# Reading a nanobody interface, side chain by side chain

The starting design is a nanobody that lies against a DUF3783 domain-containing protein from Bacillota, using all three CDR loops and part of its framework.

Target sequence: MQQKSTQKILLFSVAAQKVEKIKALCKNLGISVQQVEKSDYGQKLGAIAGITGFKKDGSRYSGADFPAELLVFSGINSSQMDIFLAEYKKAGIEPIGCKAVVTPDNVFWSADKLFREIFREHLFMNR

Starting nanobody: QVQLQESGGGLVQPGSSLRLSCAASGFTFSKYEMHWVRQAPGKGPEWVSSIGAGGDKINYATSVKGRFSISRDNPSKTLYLQMNSLRPEDSAVYYCARLGGDGTLITKGGRAYRGQGTQVTVSS

Predicted complex (target, then binder):
Amino acid sequence: MQQKSTQKILLFSVAAQKVEKIKALCKNLGISVQQVEKSDYGQKLGAIAGITGFKKDGSRYSGADFPAELLVFSGINSSQMDIFLAEYKKAGIEPIGCKAVVTPDNVFWSADKLFREIFREHLFMNR
Amino acid sequence: QVQLQESGGGLVQPGSSLRLSCAASGFTFSKYEMHWVRQAPGKGPEWVSSIGAGGDKINYATSVKGRFSISRDNPSKTLYLQMNSLRPEDSAVYYCARLGGDGTLITKGGRAYRGQGTQVTVSS
């Protein structure tokens, strides 16, 4: 089992029962799972993920909860992401519609900003 | 193929109520959170409300909280929006939406699935 502090999945606005299903799945894959507290939704994504060089700024998020679930991959390569997604589907866990990867650009964004950008892309852009 | 069909819109006076329905097919409705969005003429779209797959985790835009009520009936694959105390500012085409994207592959995002919408006009 591979366990590293930088290889993790961040979960936002996901119900506790579903988080436990995802943790069970990820234990078998060596992926760390972090349920992010709402009070941290205003923190930089890099700080939430524990990436070297980022620190939380002491503020607490007081805005609305996210109206959809969000899953963020941190430090996970594409082949491991494919395995996770395949195992997720196989396990029959309810889908999470908003997914992102930590990138050199969004690492500086707050989780709230990241969610708003993804949610806008999902809901407001016509097919 | 995902299909969503909104209905129940109409022309009503301020203060009236309307109940919108959204019939879903082509996917396992009970596994997906669902959303209502609206778009007024000449304006960008606005998210209105969401409800979790099991009928919990309900959220509303501040502009409608206390007046609108979202619900779902998973056996009949139907999403609802009860709209009370309607105001002229609520006039829009209303769409039900399901988040898109490939559930087995990572993407930066995906487009939501929406129907053709149902027109709500609140006018004195």

The structures and binding effects here may be plausible, but all are computed, not measured. Numbering is sequential along each chain and follows no antibody scheme.

The binder's H35, V37, P45 and W47 cover a hydrophobic helical patch formed by the target's F119, L123 and F124. CDR1 reaches the target loop around P95, and CDR2 meets target S13 and P67. In CDR3, I106 rests against the target's F73, M81, K99 and A100.

## The base of CDR3 and the edge of CDR2

A97R replaces a small CDR3 residue that only grazes target L123. This variant's predicted binding falls far short of the starting design's. No reliable pose emerges, and one possibility is that the base of the loop has no room for a long, charged arginine.

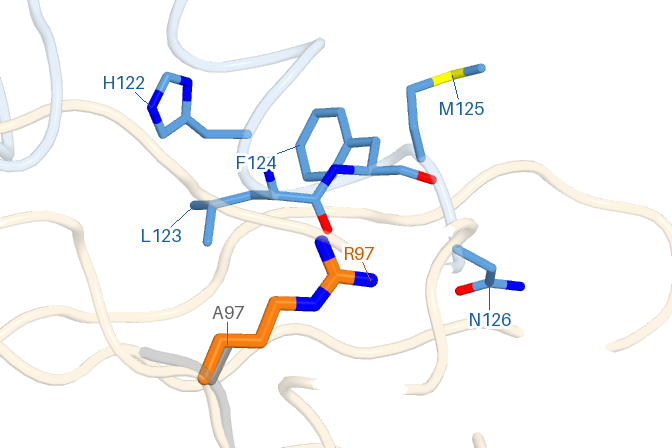
A97R laid onto the earlier pose near target H122 to N126, with the old side chain gray, the new one orange and target residues blue. Throughout, dashed lines are the polar contacts of just the one model drawn; the text counts only contacts that most of the models share.

K57Y changes a CDR2 lysine that hydrogen bonds to target S13, including its backbone. In this variant, the binder's modelled hold is much weaker. Its placement is uncertain, but a rigid ring may be unable to reproduce the flexible lysine's bonds.

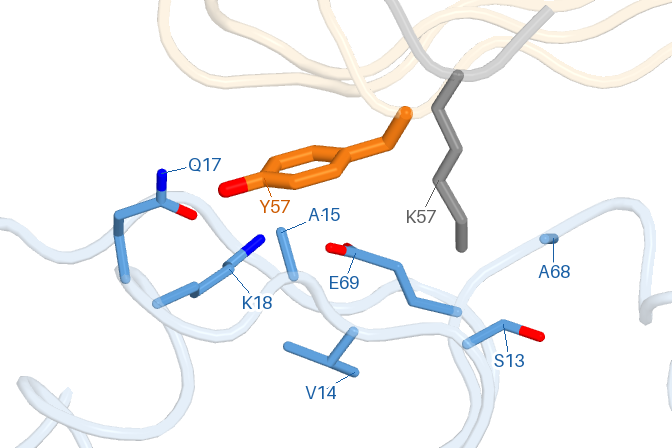
K57Y near target S13, V14, A15 and E69.

## CDR3 and its neighboring loops

G101D adds a side chain at a CDR3 position with no lasting target contact. Predicted binding is improved, and this variant becomes the running best. D101 lies against target P95, while binder K31 gains contact with target E94 and the backbone of binder G100 bonds to target H122. Binder I106 leaves target M81. The benefit may therefore come partly from the loop resettling.

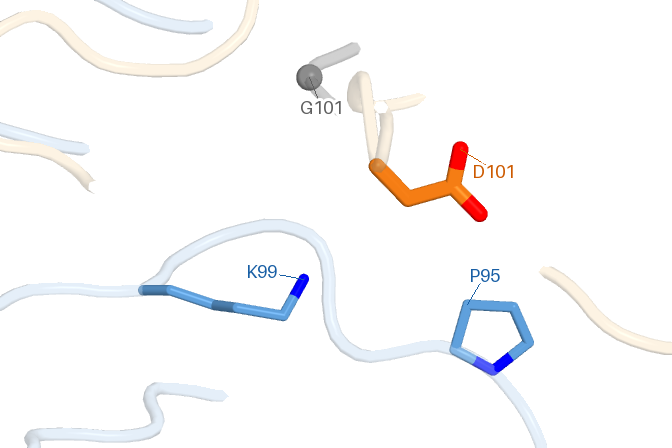
G101D beside target P95 and K99.

The next variant combines Y32M, S50V, I106L and R111L. Binder Y32 rests on target P95, S50 and I106 bond to the target backbone at P67 and K99 respectively, and R111 brushes target H122 and M125. Under these substitutions, computed binding is far worse, with no dependable pose. Valine lacks serine's hydrogen-bonding hydroxyl, which could contribute, but the four effects cannot be separated.

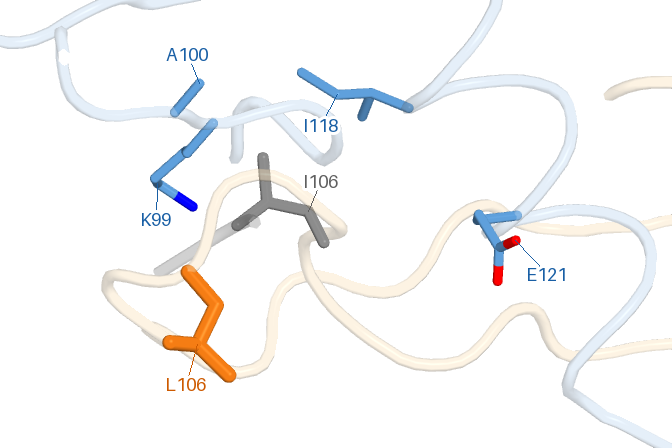
I106L among target K99, A100, I118 and E121.

R111F alone swaps that lightly engaged arginine for an aromatic ring. The variant is predicted to underperform the running best by a wide margin. It has no settled placement, so contacts cannot explain the loss.

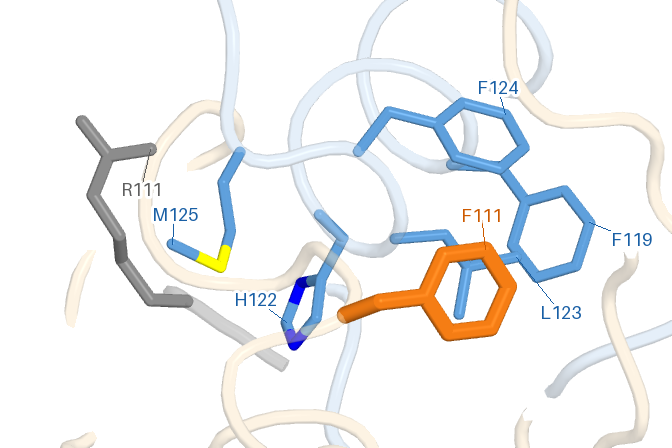
R111F laid onto the earlier pose near target H122, L123 and M125.

K31R, D101G and K108P now accompany R111F. Binder K31 contacts target G92 and E94, D101 meets target P95, and K108 skims target E121. The binder's expected hold is much weaker, and its position is unresolved. R111F may suffice to explain this, so little can be said about the other three.

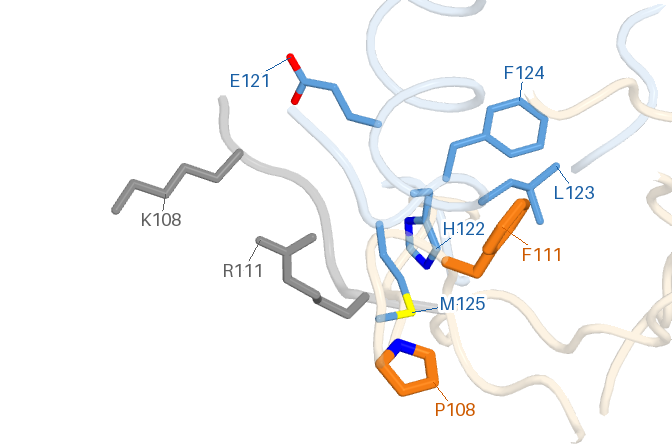
R111F and K108P laid onto the earlier pose along target E121 to M125.

K57Y returns, now in the design carrying D101, where the lysine still bonds to target S13. Modelled binding is severely impaired, again without a clear pose. The change in CDR3 apparently does not make tyrosine acceptable here.

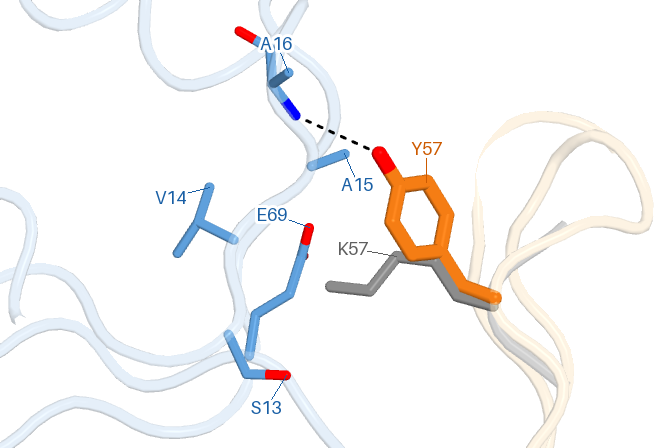
K57Y beside target S13 to A16 and E69.

Another variant joins K57T, K108F, G110N and R111F. Besides the lysine at target S13 and the two residues skimming target E121 and H122, it replaces a glycine whose backbone bonds to H122. Predicted binding is far worse, and no trustworthy arrangement appears. Losing glycine's flexibility might matter, though R111F again clouds the reading.

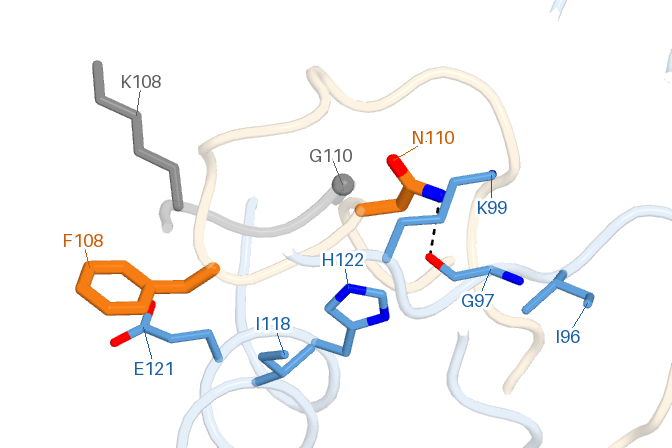
K108F and G110N near target K99, I118, E121 and H122.

G100A, I106Y, G109N and R111I all fall in CDR3. Binder G100 and I106 make backbone hydrogen bonds to target H122 and K99 respectively, while G109 and R111 lightly touch H122. This variant's computed binding trails the running best badly. With no firm pose, one can only suggest that replacing two glycines and adding a large ring distorts the loop.

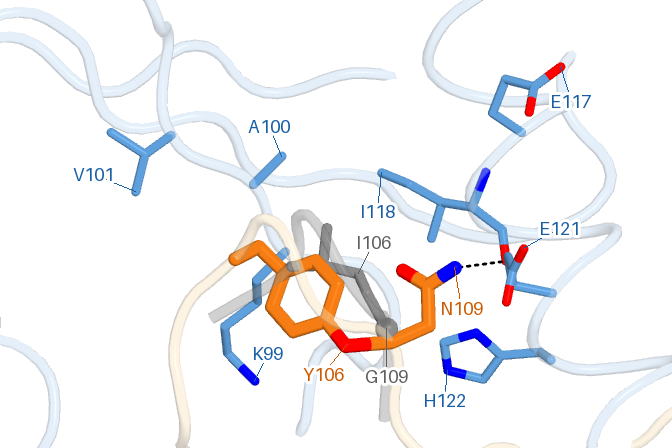
I106Y and G109N near target K99, A100, I118 and H122.

## Around the target's F73 and M81

G54S, G103D, I106P and R111F come together next. Binder G54 has no steady contact, G103 grazes target L85, and R111 brushes target H122 and M125. Binder I106 bonds to the backbone of target K99 and leans on A100 and I118. The predicted hold is stronger, and all four substitutions enter the running best.

P106 nestles against target F73, M81, K99, A100 and V101. F111 lies along target M125 and R127 and bonds through its backbone to H122, while binder A112 gains backbone bonds to M125 and R127. Some contact with target L123 is lost, and S54 and D103 touch nothing steadily. Proline's compact, nonpolar ring may suit this largely hydrophobic patch and shape the loop to accommodate F111, though no single substitution can take the credit.

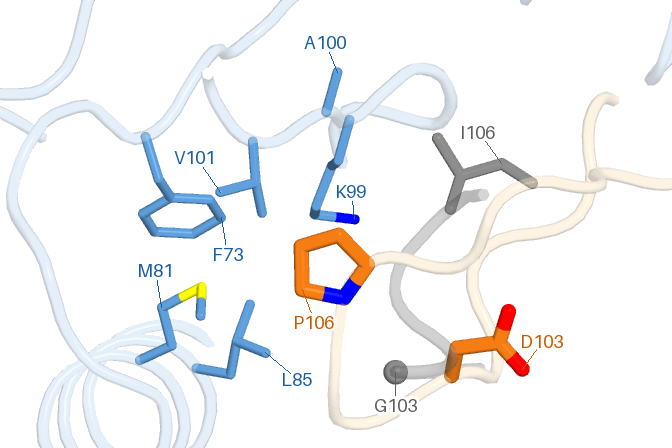
I106P and G103D near target F73, M81, L85 and K99 to V101, with the old binder laid onto the new pose.

D101G, L105S, P106I and K108F follow. Binder D101 touches target P95, L105 touches target M81, P106 occupies the F73 patch, and K108 has no lasting partner. Modelled binding is greatly impaired. I106 still reaches F73 and F108 finds target A100, but G101 and S105 make only glancing contact, and binder A112 loses its bonds to M125 and R127. The loop plausibly shifts out of its previous alignment.

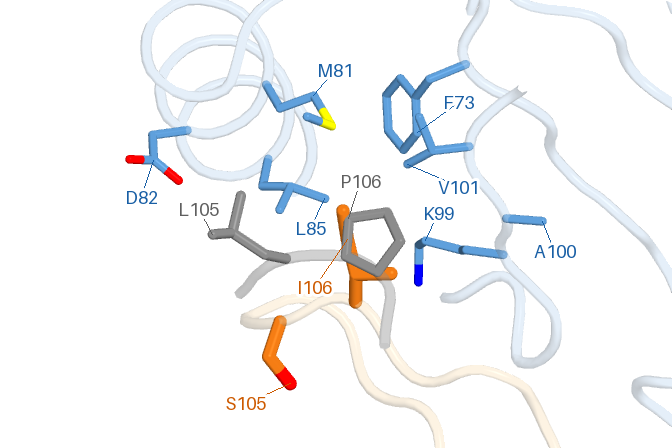
P106I and L105S near target F73, M81, L85 and K99.

P106G changes only the proline seated on that patch. Under this substitution, predicted binding is worse. Glycine just grazes target V101, and although binder L105 picks up F73, that does not make up the difference. Proline probably contributes packing surface, stiffness or both.

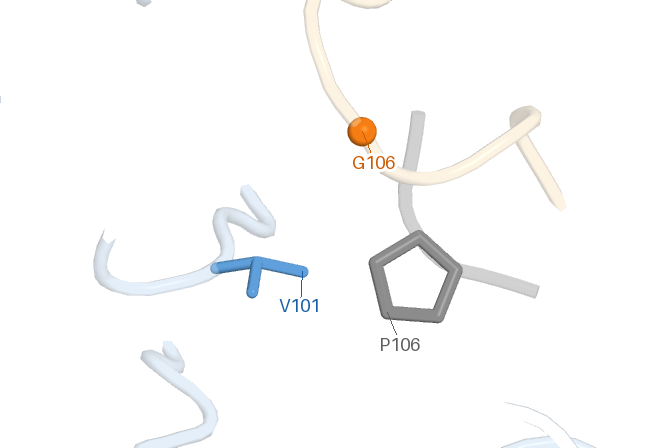
P106G beside target V101, with the old binder laid onto the new pose.

## The target loops at P67 and P95

S50L replaces a CDR2 serine that sits against target P67 and bonds to its backbone. The variant is predicted to fall well below the running best, with no convincing pose. Like the earlier valine, leucine adds bulk and removes the hydroxyl, suggesting that this site prefers a small polar residue.

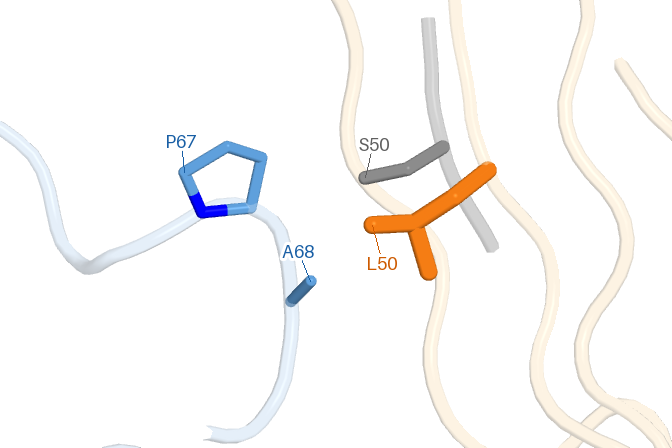
S50L beside target P67 and A68.

E33I, D101S, T104M and G110Y span CDR1 and CDR3. Binder E33 touches target A68 and bonds to the backbone of E69, despite their like charges. Binder D101 meets target P95, while T104 and G110 skim target L85 and the H122 region respectively. The computed hold is much weaker and the placement uncertain. A lost hydrogen bond or crowding by tyrosine could each play a part.

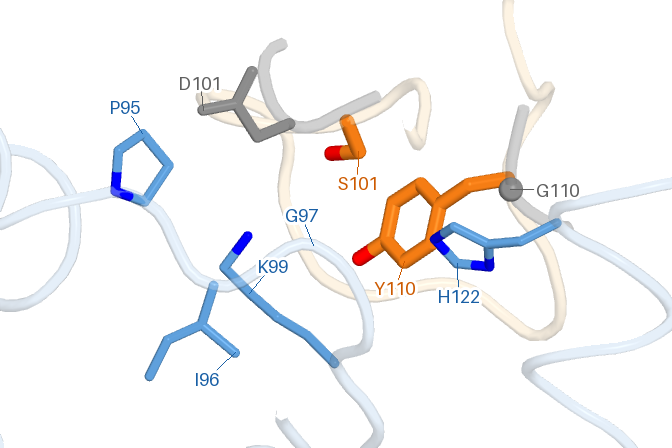
G110Y and D101S near target P95, G97, K99 and H122.

K31T, E33K, H35A and L99Y alter residues touching, respectively, target E94, A68 and E69, F119, and F119 with H122. Expected binding is severely impaired, and no pose is reliable. Lysine at binder position 33 should relieve the repulsion from target E69, but any such benefit may be outweighed by disrupted packing around F119.

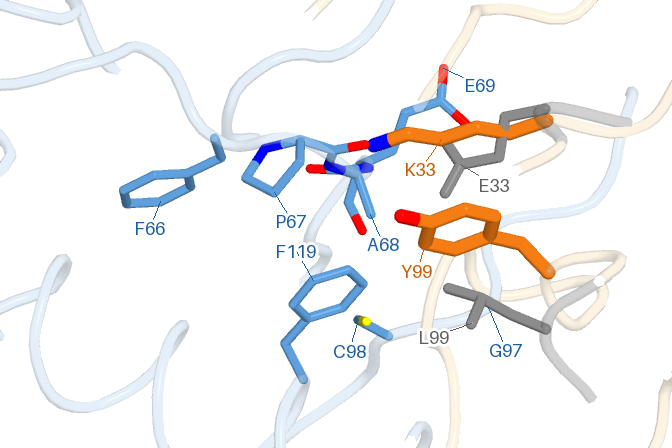
L99Y and E33K laid onto the earlier pose near target A68, E69, G97 and F119.

D101G, on its own, removes the aspartate resting on target P95. Predicted binding is better, making this the running best. The backbone of G101 bonds to target K99, binder H35 gains target L123, and V37 gains L123 and F124. Binder L99 leaves target F119, and F111 loses its bond to H122. Since aspartate helped earlier, the preference at position 101 seems to depend on the surrounding loop.

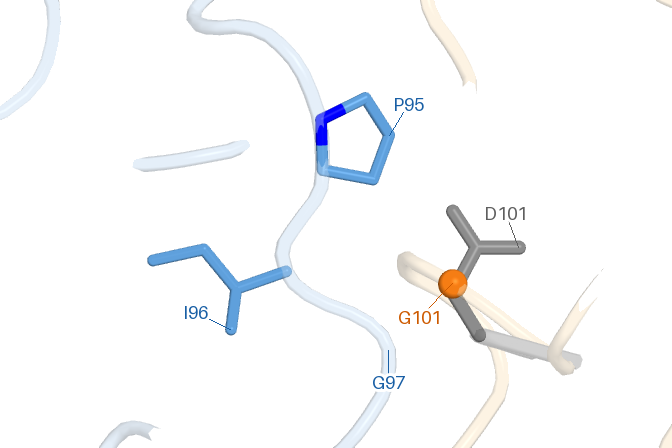
D101G beside target P95, I96 and G97.

## The whole interface

The best design overall is: QVQLQESGGGLVQPGSSLRLSCAASGFTFSKYEMHWVRQAPGKGPEWVSSIGASGDKINYATSVKGRFSISRDNPSKTLYLQMNSLRPEDSAVYYCARLGGDDTLPTKGGFAYRGQGTQVTVSS

It carries G54S, G103D, I106P and R111F, with position 101 back to glycine. It has a confidently modelled interface and is predicted to bind far better than the start.

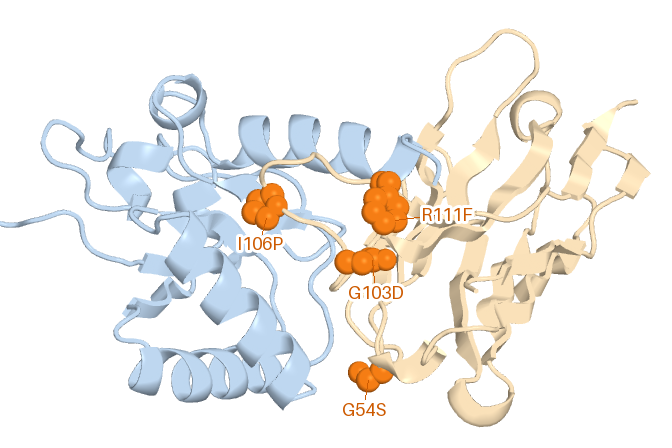
The final complex, with the target pale blue, the binder pale orange and side chains that differ from the start as orange spheres.

The predictions favor a binder that covers two hydrophobic patches. The aromatic and nonpolar side chains of H35, V37, P45, W47 and L99 cover the target helix from F119 to F124, while compact, rigid P106 sits against target F73 and M81. Alongside that proline, the favored loop has glycine at 101, an aromatic F111 against target M125 and R127, and backbone hydrogen bonds from A112. Around the edge, binder Y32 rests on target P95, and polar K31, E33 and small S50 bond to the target's backbone.

The predictions argue against arginine at binder position 97, leucine at 50 and glycine at 106. They also disfavor tyrosine at 57, although K57 is not among the final contacts. Above all, they favor judging CDR3 substitutions in context: R111F is costly alone yet belongs to the best design, and aspartate at 101 helps one version of the loop while holding back another.